A tyrosine sits on one strand of YbaK, the Cys-tRNA(Pro)/Cys-tRNA(Cys) deacylase from Actinomycetes, offering a binder both an aromatic face and a hydroxyl for hydrogen bonding. Nearby lie a leucine-rich strand and a loop carrying arginines. This surface is the target of a 75-residue minibinder. All structures and binding effects described here are computed, and none has been checked by experiment.

Target sequence: MYVDTDPRWADTAVFVEHYGRELLERSANCVVVAGRRGGETTLAACVVLSTARVDVNGVVRRQLGARKASFASMDTATGETGMEYGGITPLGLPADWPLLVDPAVVDLPYVLVGSGRRRGKLLVPGKAFAELPGAVVLKGLGVA

Starting binder: SKYPKGSFPVFVIDFDEKTPTVTIKPVIVYLKDGKNWNFVNGRPVENEPVPFTEEDEKIAEEVRKLLEEELKKNQ

Co-folded model of the target and the binder:
């Protein structure tokens, strides 16, 4: 399967094809981002609805105090998390990573997210994402 | 809340490699040492036996059925 440069978009398309539109509305993506400032790189994770895009150059960049922000490469995302690409999840990330969460995710009763593997999912109460260590709920993180 | 403070339920959902079947296993998520979750790389590394609510179990079963139906359509 050919994957575009936006890993969230590729995973969404595969999910909709196999699991149906109804499940898409209850799903969130966890994407790894990199903020750069002064030769230093900060890795973080963002959790947004699968129907939304992460505002990397706005909300994420400012939250991380970075001069530049981008999605992490596939090799960085999988290597730093120990998870499969397309299966990245906020549960079991490195403890010292910032975890940025969109309010729309928190507002769902239950949310489907990755399980660390491509052939699995976790079903998590939305409110739990605001309770994870280092979690920051950020308005505007996900944009339609 | 029916779960210990600072913890929450999660359903671990696995897709069988050979059949259009989905298994769902309840797991309670908690901080082992005030810092590290009982999950590593999206997988539980230990479990505490905590019963889920009837409502949580109904939601999980509905999701399981939807996922199995979608898998059967793609056989």

In the starting model, the binder's first strand runs along target residues 119 to 125, with backbone hydrogen bonds from binder Phe11, Ile13 and Phe15. Binder loops reach the target around Leu91 and Pro133, while the binder's helix lies against target Leu23 and that tyrosine, Tyr110. Every mutation below is in the binder, and each variant is built on and compared with the running best, initially the starting design.

The first variant combines Phe15Leu, on the first strand, with Glu17Gln, in the following loop, and predicted binding is essentially unchanged. Leucine keeps the backbone hydrogen bond to target Arg119 and the contact with Gly120, but gives up the ring's packing against Arg119 and Lys121. Glutamine loses a marginal contact with target Arg119. Backbone pairing may matter more here than the ring. The starting design remains the running best.

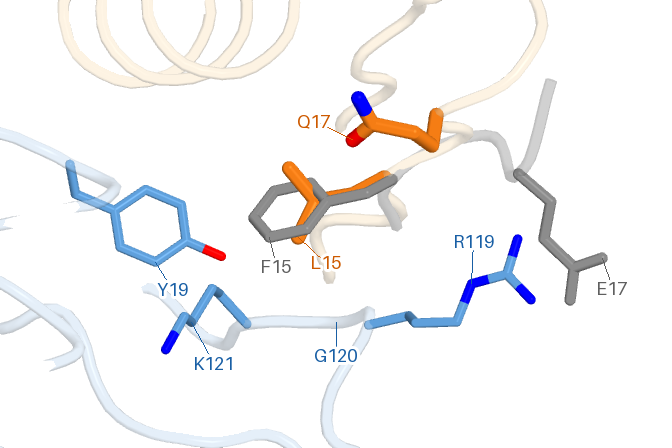
Phe15Leu and Glu17Gln beside target Tyr19, Arg119, Gly120 and Lys121, with old side chains gray, new ones orange and target residues blue. Dashes in these pictures mark polar contacts in a single prediction; the description keeps to bonds found in a majority of the models.

With the loop mutations Asn36Asp and Pro51Glu, predicted affinity is higher. Binder Asn36 only grazes target Ala95, and neither new side chain holds a contact with the target. Elsewhere, binder Asp56 gains packing against target Tyr110. Both mutations add negative charge, but the contacts offer no clear explanation, and neither can be credited alone. This variant becomes the running best.

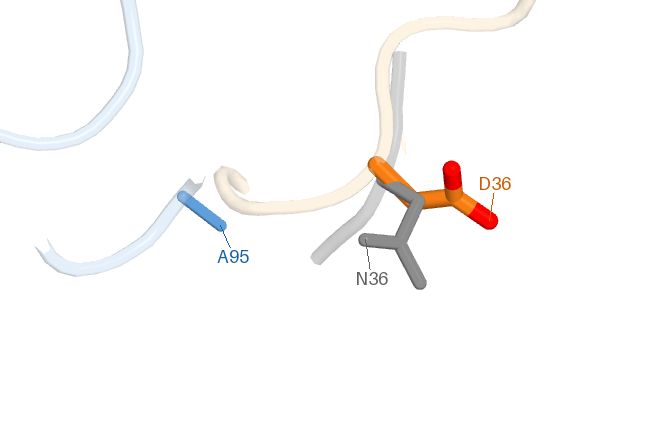
Asn36Asp near target Ala95.

Glu17Asp and Lys35Glu, both in loops, are together predicted to diminish binding. The shorter acid at position 17 turns a glancing contact with target Arg119 into a salt bridge, and binder Asp14 gains another with target Arg117. Position 35 stays off the interface. The contacts leave the decline unexplained, a reminder that extra salt bridges need not make a better design. Both mutations are dropped.

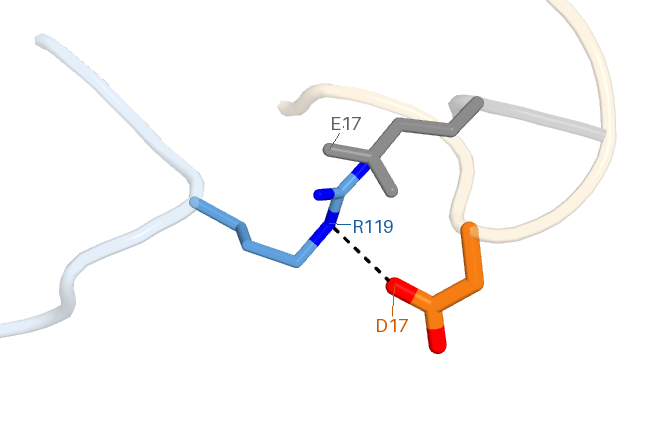
Glu17Asp and target Arg119, with the old binder laid onto the new pose.

For Glu62Pro with Leu67Ser, both in the helix, predicted affinity is much lower. Proline removes a salt bridge to target Arg26, along with a like-charge approach to Glu22, and cannot donate the backbone hydrogen bond a helix needs. Small, polar serine gives up leucine's hydrophobic contacts with target Leu23 and Leu112, merely brushing Met1. Binder Asp56 also loses hold of target Tyr110. Either mutation could unsettle the helix at the interface, and neither is kept.

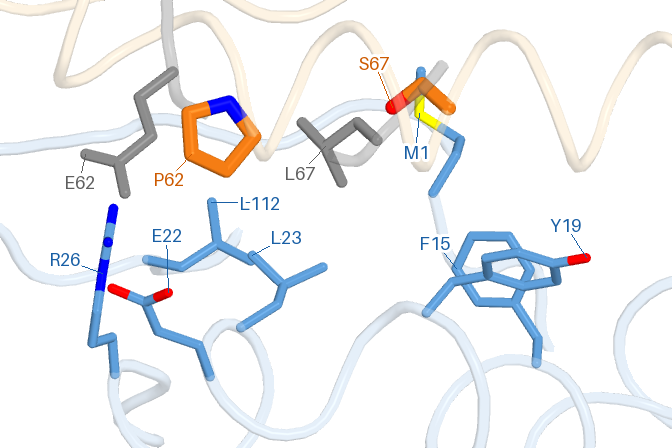
Leu67Ser and Glu62Pro with target residues including Glu22, Leu23, Arg26 and Leu112.

Phe8Met, on the first strand, has a strongly negative predicted effect. The phenyl ring nestles among target Leu91, Val124, Pro125, Ala128 and Leu132. Methionine keeps Pro125 and Ala128 and reaches Lys127, but loses both leucines and the valine. Since this is the only mutation, the inference is fairly direct: a slender, flexible chain fills this hydrophobic patch less well than a broad ring. The running best keeps Phe8.

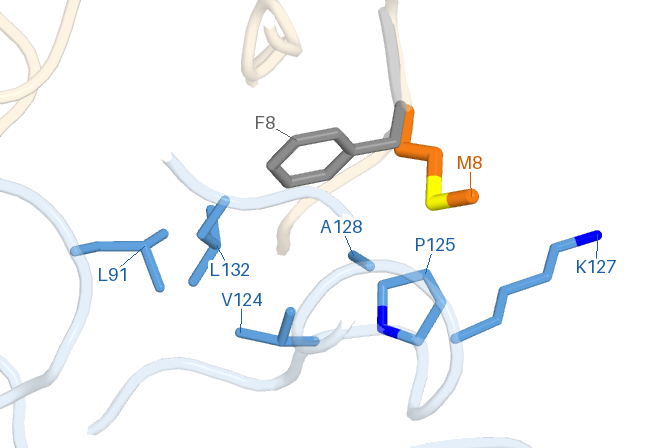
Phe8Met among target Leu91, Val124, Pro125, Lys127, Ala128 and Leu132.

Reversing a loop charge with Arg43Glu leaves predicted binding about the same. The original arginine rests against target Arg117 despite their shared positive charge, whereas glutamate forms a salt bridge with it. Water may screen both interactions, or the new attraction may simply offset the lost packing. The running best stays as it is.

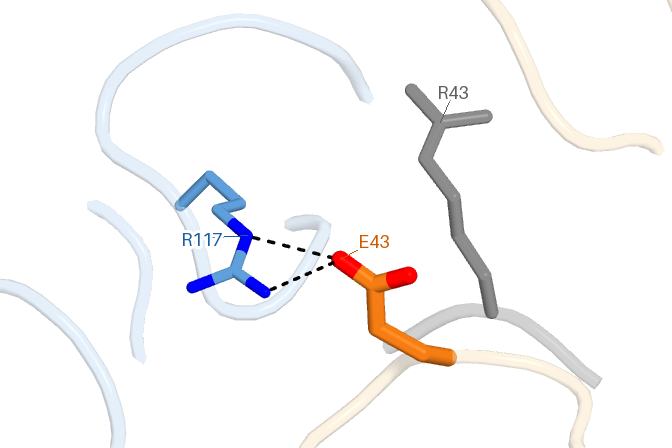
Arg43Glu facing target Arg117.

With Asp56Asn in the helix, predicted binding is reduced. Aspartate lies against target Tyr110 and hydrogen bonds to it, while asparagine, though nearly the same size, holds neither contact. The binder shifts on the target, and its Phe11 and Val63 lose touch with target Tyr110 and Leu123, respectively. A carboxylate is a stronger hydrogen bond acceptor than an amide, which may explain the preference. Asp56 is retained.

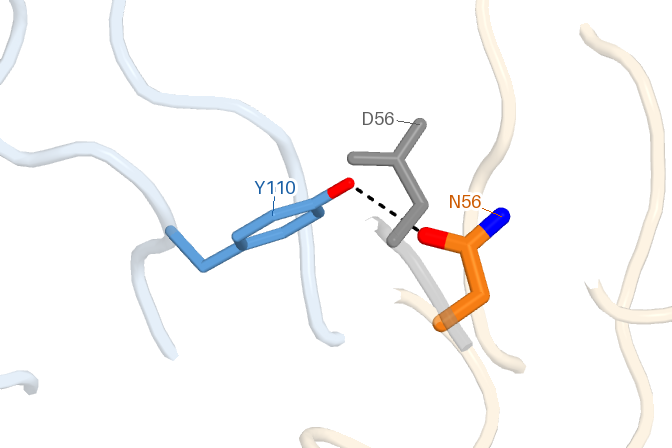
Asp56Asn beside target Tyr110.

Pairing the loop mutations Leu31Thr and Arg43Glu gives lower predicted affinity. Threonine settles against target Pro133, which leucine only skims, and Glu43 again bridges to target Arg117. Binder Asp14 also gains a salt bridge with target Arg119. Because Arg43Glu alone is neutral, suspicion falls on Leu31Thr or the combination, although these contacts do not reveal the cost. The pair is set aside.

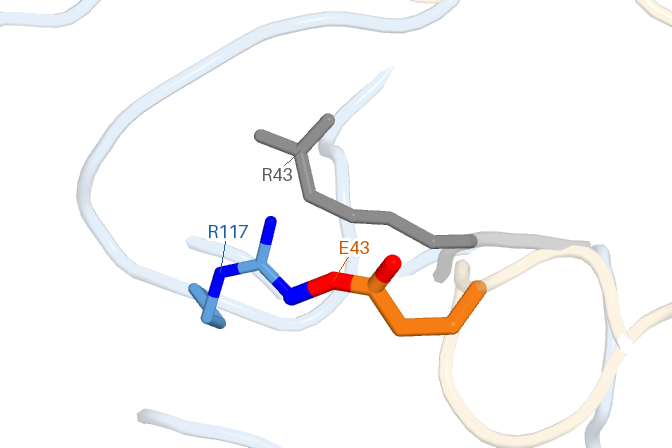
Arg43Glu with target Arg117, in the variant that also carries Leu31Thr.

The predicted effect of Val63Ser, in the helix, is negative. Valine makes a hydrophobic contact with target Leu123, and serine exchanges it for a hydrogen bond to target Arg26. A hydroxyl can bond just as readily with water, so the new interaction probably does not repay the loss of nonpolar packing. Valine stays.

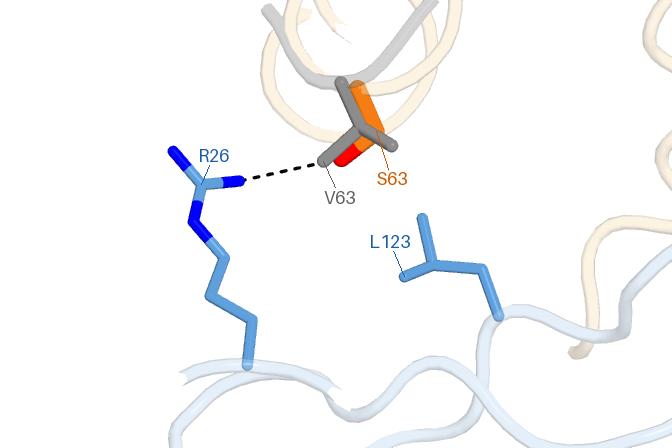
Val63Ser with target Arg26 and Leu123.

Pro26Lys, on the binder's second strand, is predicted to boost binding. Neither residue makes a lasting contact with the target, so any explanation is indirect. Proline lacks a backbone NH and fits poorly in many strand positions; lysine may let the sheet form more regularly and better support the neighboring binding strand. The mutation joins Asn36Asp and Pro51Glu in the new running best.

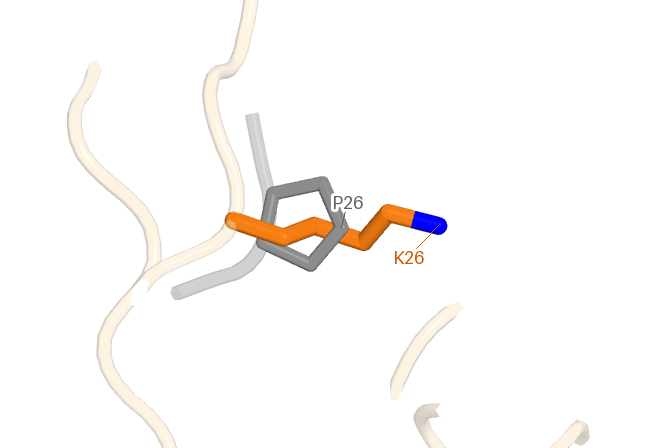
Pro26Lys, with no target residue close enough to be drawn.

When Phe11Tyr on the first strand accompanies Leu67Arg in the helix, predicted affinity is lower. Tyrosine preserves the contacts with target Tyr110 and Leu123, including the backbone hydrogen bond to the latter. Arginine abandons target Leu23 and Leu112, and binder Asp56 lets go of target Tyr110. A charge facing two leucines is the more obvious mismatch, though the added hydroxyl could also contribute. Neither mutation is carried forward.

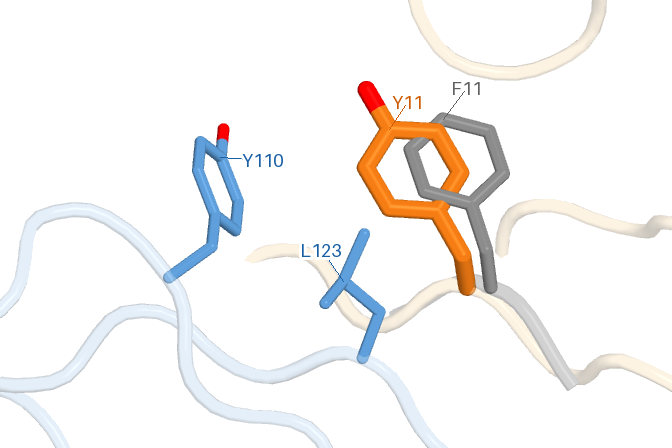
Phe11Tyr with target Tyr110 and Leu123, the old binder laid onto the new pose.

Pro9Met on the first strand and Leu67Met in the helix leave predicted binding sharply reduced. Proline sits against target Pro125, whereas methionine only brushes that residue and its neighbors. Binder Met67 keeps target Leu23 but trades Leu112 for Tyr19 and Lys121. Both replacements are nonpolar, which suggests that shape and rigidity matter as well as hydrophobicity. Their effects cannot be separated, and both are discarded.

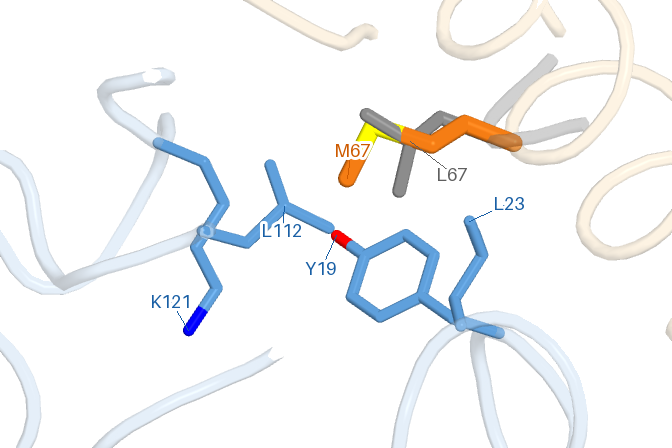
Leu67Met among target Tyr19, Leu23, Leu112 and Lys121.

The loop mutation Gly42Asn, together with Leu67Trp in the helix, is predicted to weaken binding. Glycine makes a backbone hydrogen bond with target Leu91, which is lost with asparagine. The bulky tryptophan leaves target Leu23 and Leu112 for target Phe15. The binder moves, and its Phe39 and Asn41 lose contact with target Leu122 and Gly82, respectively. Added bulk at either position could be responsible. The running best is unaltered.

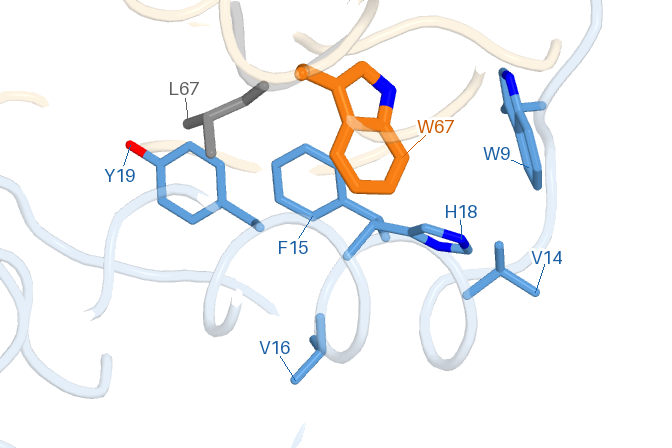
Leu67Trp near target residues including Trp9, Phe15 and Tyr19, with the old binder laid onto the new pose.

Trp37Arg, in a loop, makes little difference to predicted affinity. Tryptophan leans on target Pro133, while arginine lies along target Gly92, Leu93 and Ala95 and hydrogen bonds to the Leu93 backbone. Binder Val10 loses its contact with target Leu91. The gains and losses appear to balance, so the running best keeps tryptophan.

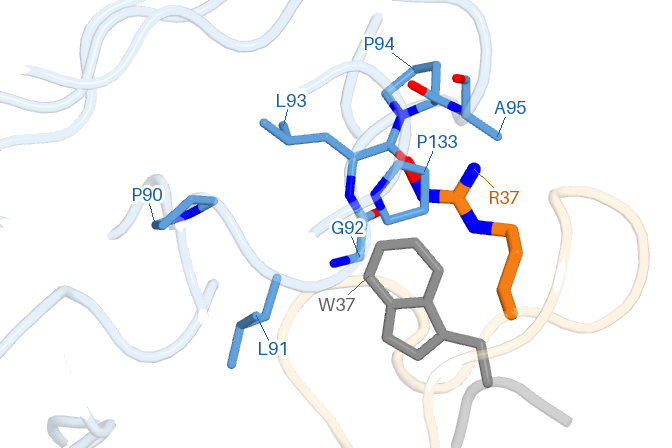
Trp37Arg with target residues including Gly92, Leu93, Ala95 and Pro133.

With Pro9Val on the first strand, predicted affinity is far lower. Valine leaves target Pro125 for target Trp9 as the binder changes position. Along the same strand, binder Phe11, Ile13 and Phe15 lose packing against target Tyr110, Lys121 and Gly120, respectively. Proline's ring restricts the backbone and may hold this end of the strand in place, an idea that also fits the variant containing Pro9Met. Proline is kept.

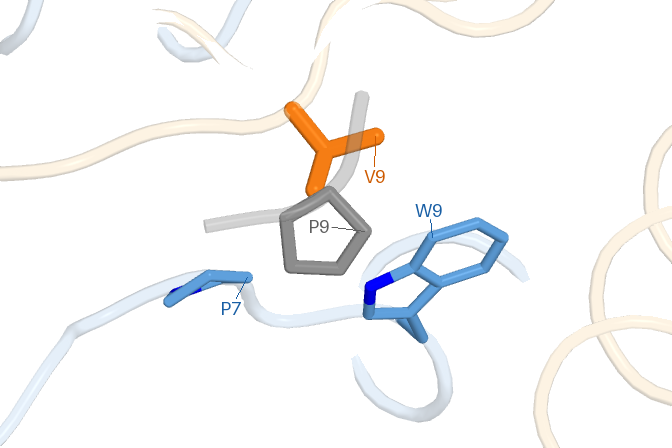
Pro9Val near target Pro7 and Trp9, with the old binder laid onto the new pose.

Asp56Ile, in the helix, is predicted to diminish binding greatly. The isoleucine side chain cannot hydrogen bond and makes only fleeting contact with target Tyr110. The binder is displaced, its Arg43 parting from target Arg117 and its Leu67 from target Leu23. Taken with Asp56Asn, this suggests that the tyrosine is best met here by a charged acceptor. The mutation is not adopted.

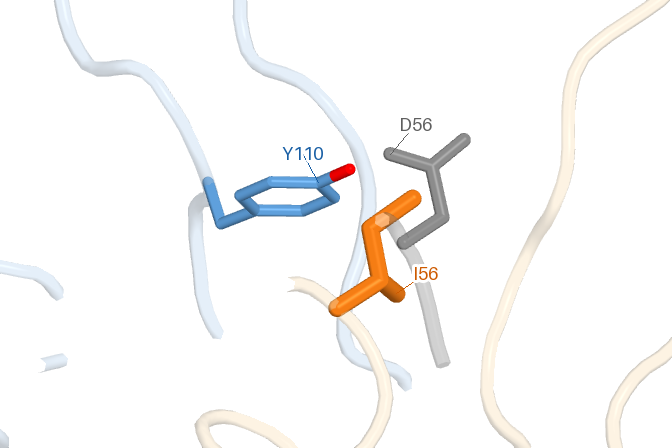
Asp56Ile next to target Tyr110.

For Ile13Glu on the first strand plus Ile59Trp in the helix, the predicted effect is strongly negative. Glutamate keeps the backbone hydrogen bond and packing with target Lys121 but forms no salt bridge. Tryptophan retains target Tyr110 and also reaches Leu123, Val124 and Pro125. Meanwhile, binder Asn41 loses its backbone bond to target Gly92. A partly buried charge or an oversized ring might outweigh the added contacts, but the pair cannot tell us which. Both isoleucines stay.

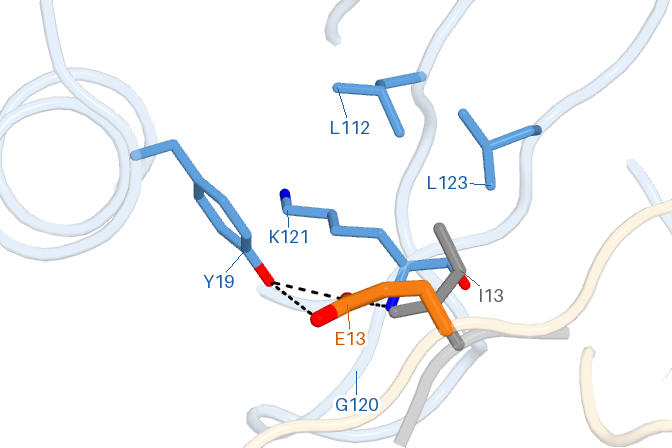
Ile13Glu among target Tyr19, Leu112, Gly120, Lys121 and Leu123.

Combining Phe8Tyr on the first strand with Gly42Trp in a loop lowers predicted affinity. Tyrosine keeps target Ala128 and touches Pro125 but loses Val124 and Leu132, perhaps because its hydroxyl suits that nonpolar patch poorly. Tryptophan forfeits glycine's backbone bond to target Leu91. The binder shifts, and its Val10 and Phe39 also come away from that leucine. Either mutation may contribute, and neither is retained.

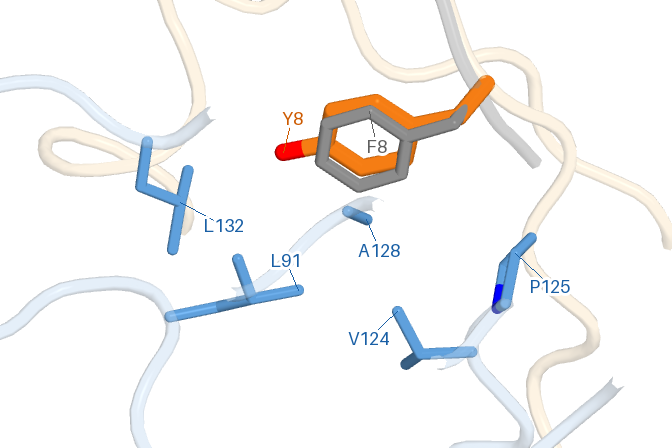
Phe8Tyr with target Leu91, Val124, Pro125, Ala128 and Leu132.

The best design overall carries Pro26Lys, Asn36Asp and Pro51Glu. Its predicted binding is greatly improved over the start and its interface is modeled with confidence, although none of the three new side chains makes a sustained contact with the target.

Final binder: SKYPKGSFPVFVIDFDEKTPTVTIKKVIVYLKDGKDWNFVNGRPVENEPVEFTEEDEKIAEEVRKLLEEELKKNQ

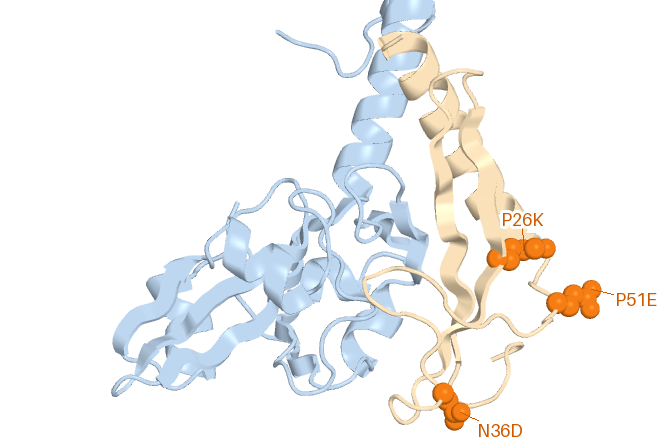
The final complex, with the target pale blue, the binder pale orange and the side chains that differ from the start as orange spheres.

For this target, the predictions favor a binder strand that pairs its backbone with target Lys121 and Leu123. That strand does best with phenylalanine at position 8, against target Val124, Ala128 and Leu132, and proline at 9, against target Pro125. On the helix, the predictions favor aspartate at 56 for target Tyr110 and a small hydrophobic side chain at 63 for target Leu123. Paired mutations give less certain support for isoleucine at 13 and 59, leucine at 67 facing target Leu23 and Leu112, and glycine at 42, where the backbone meets target Leu91.

Binder positions 37 and 43 tolerate quite different chemistry, and new salt bridges to target Arg117 or Arg119 bring no predicted gain in these variants. The models argue against polar groups at the hydrophobic contacts, extra bulk where the fit is already close, and proline within the helix. They favor preserving this interface while refining the scaffold around it, as with lysine in place of proline on the second strand.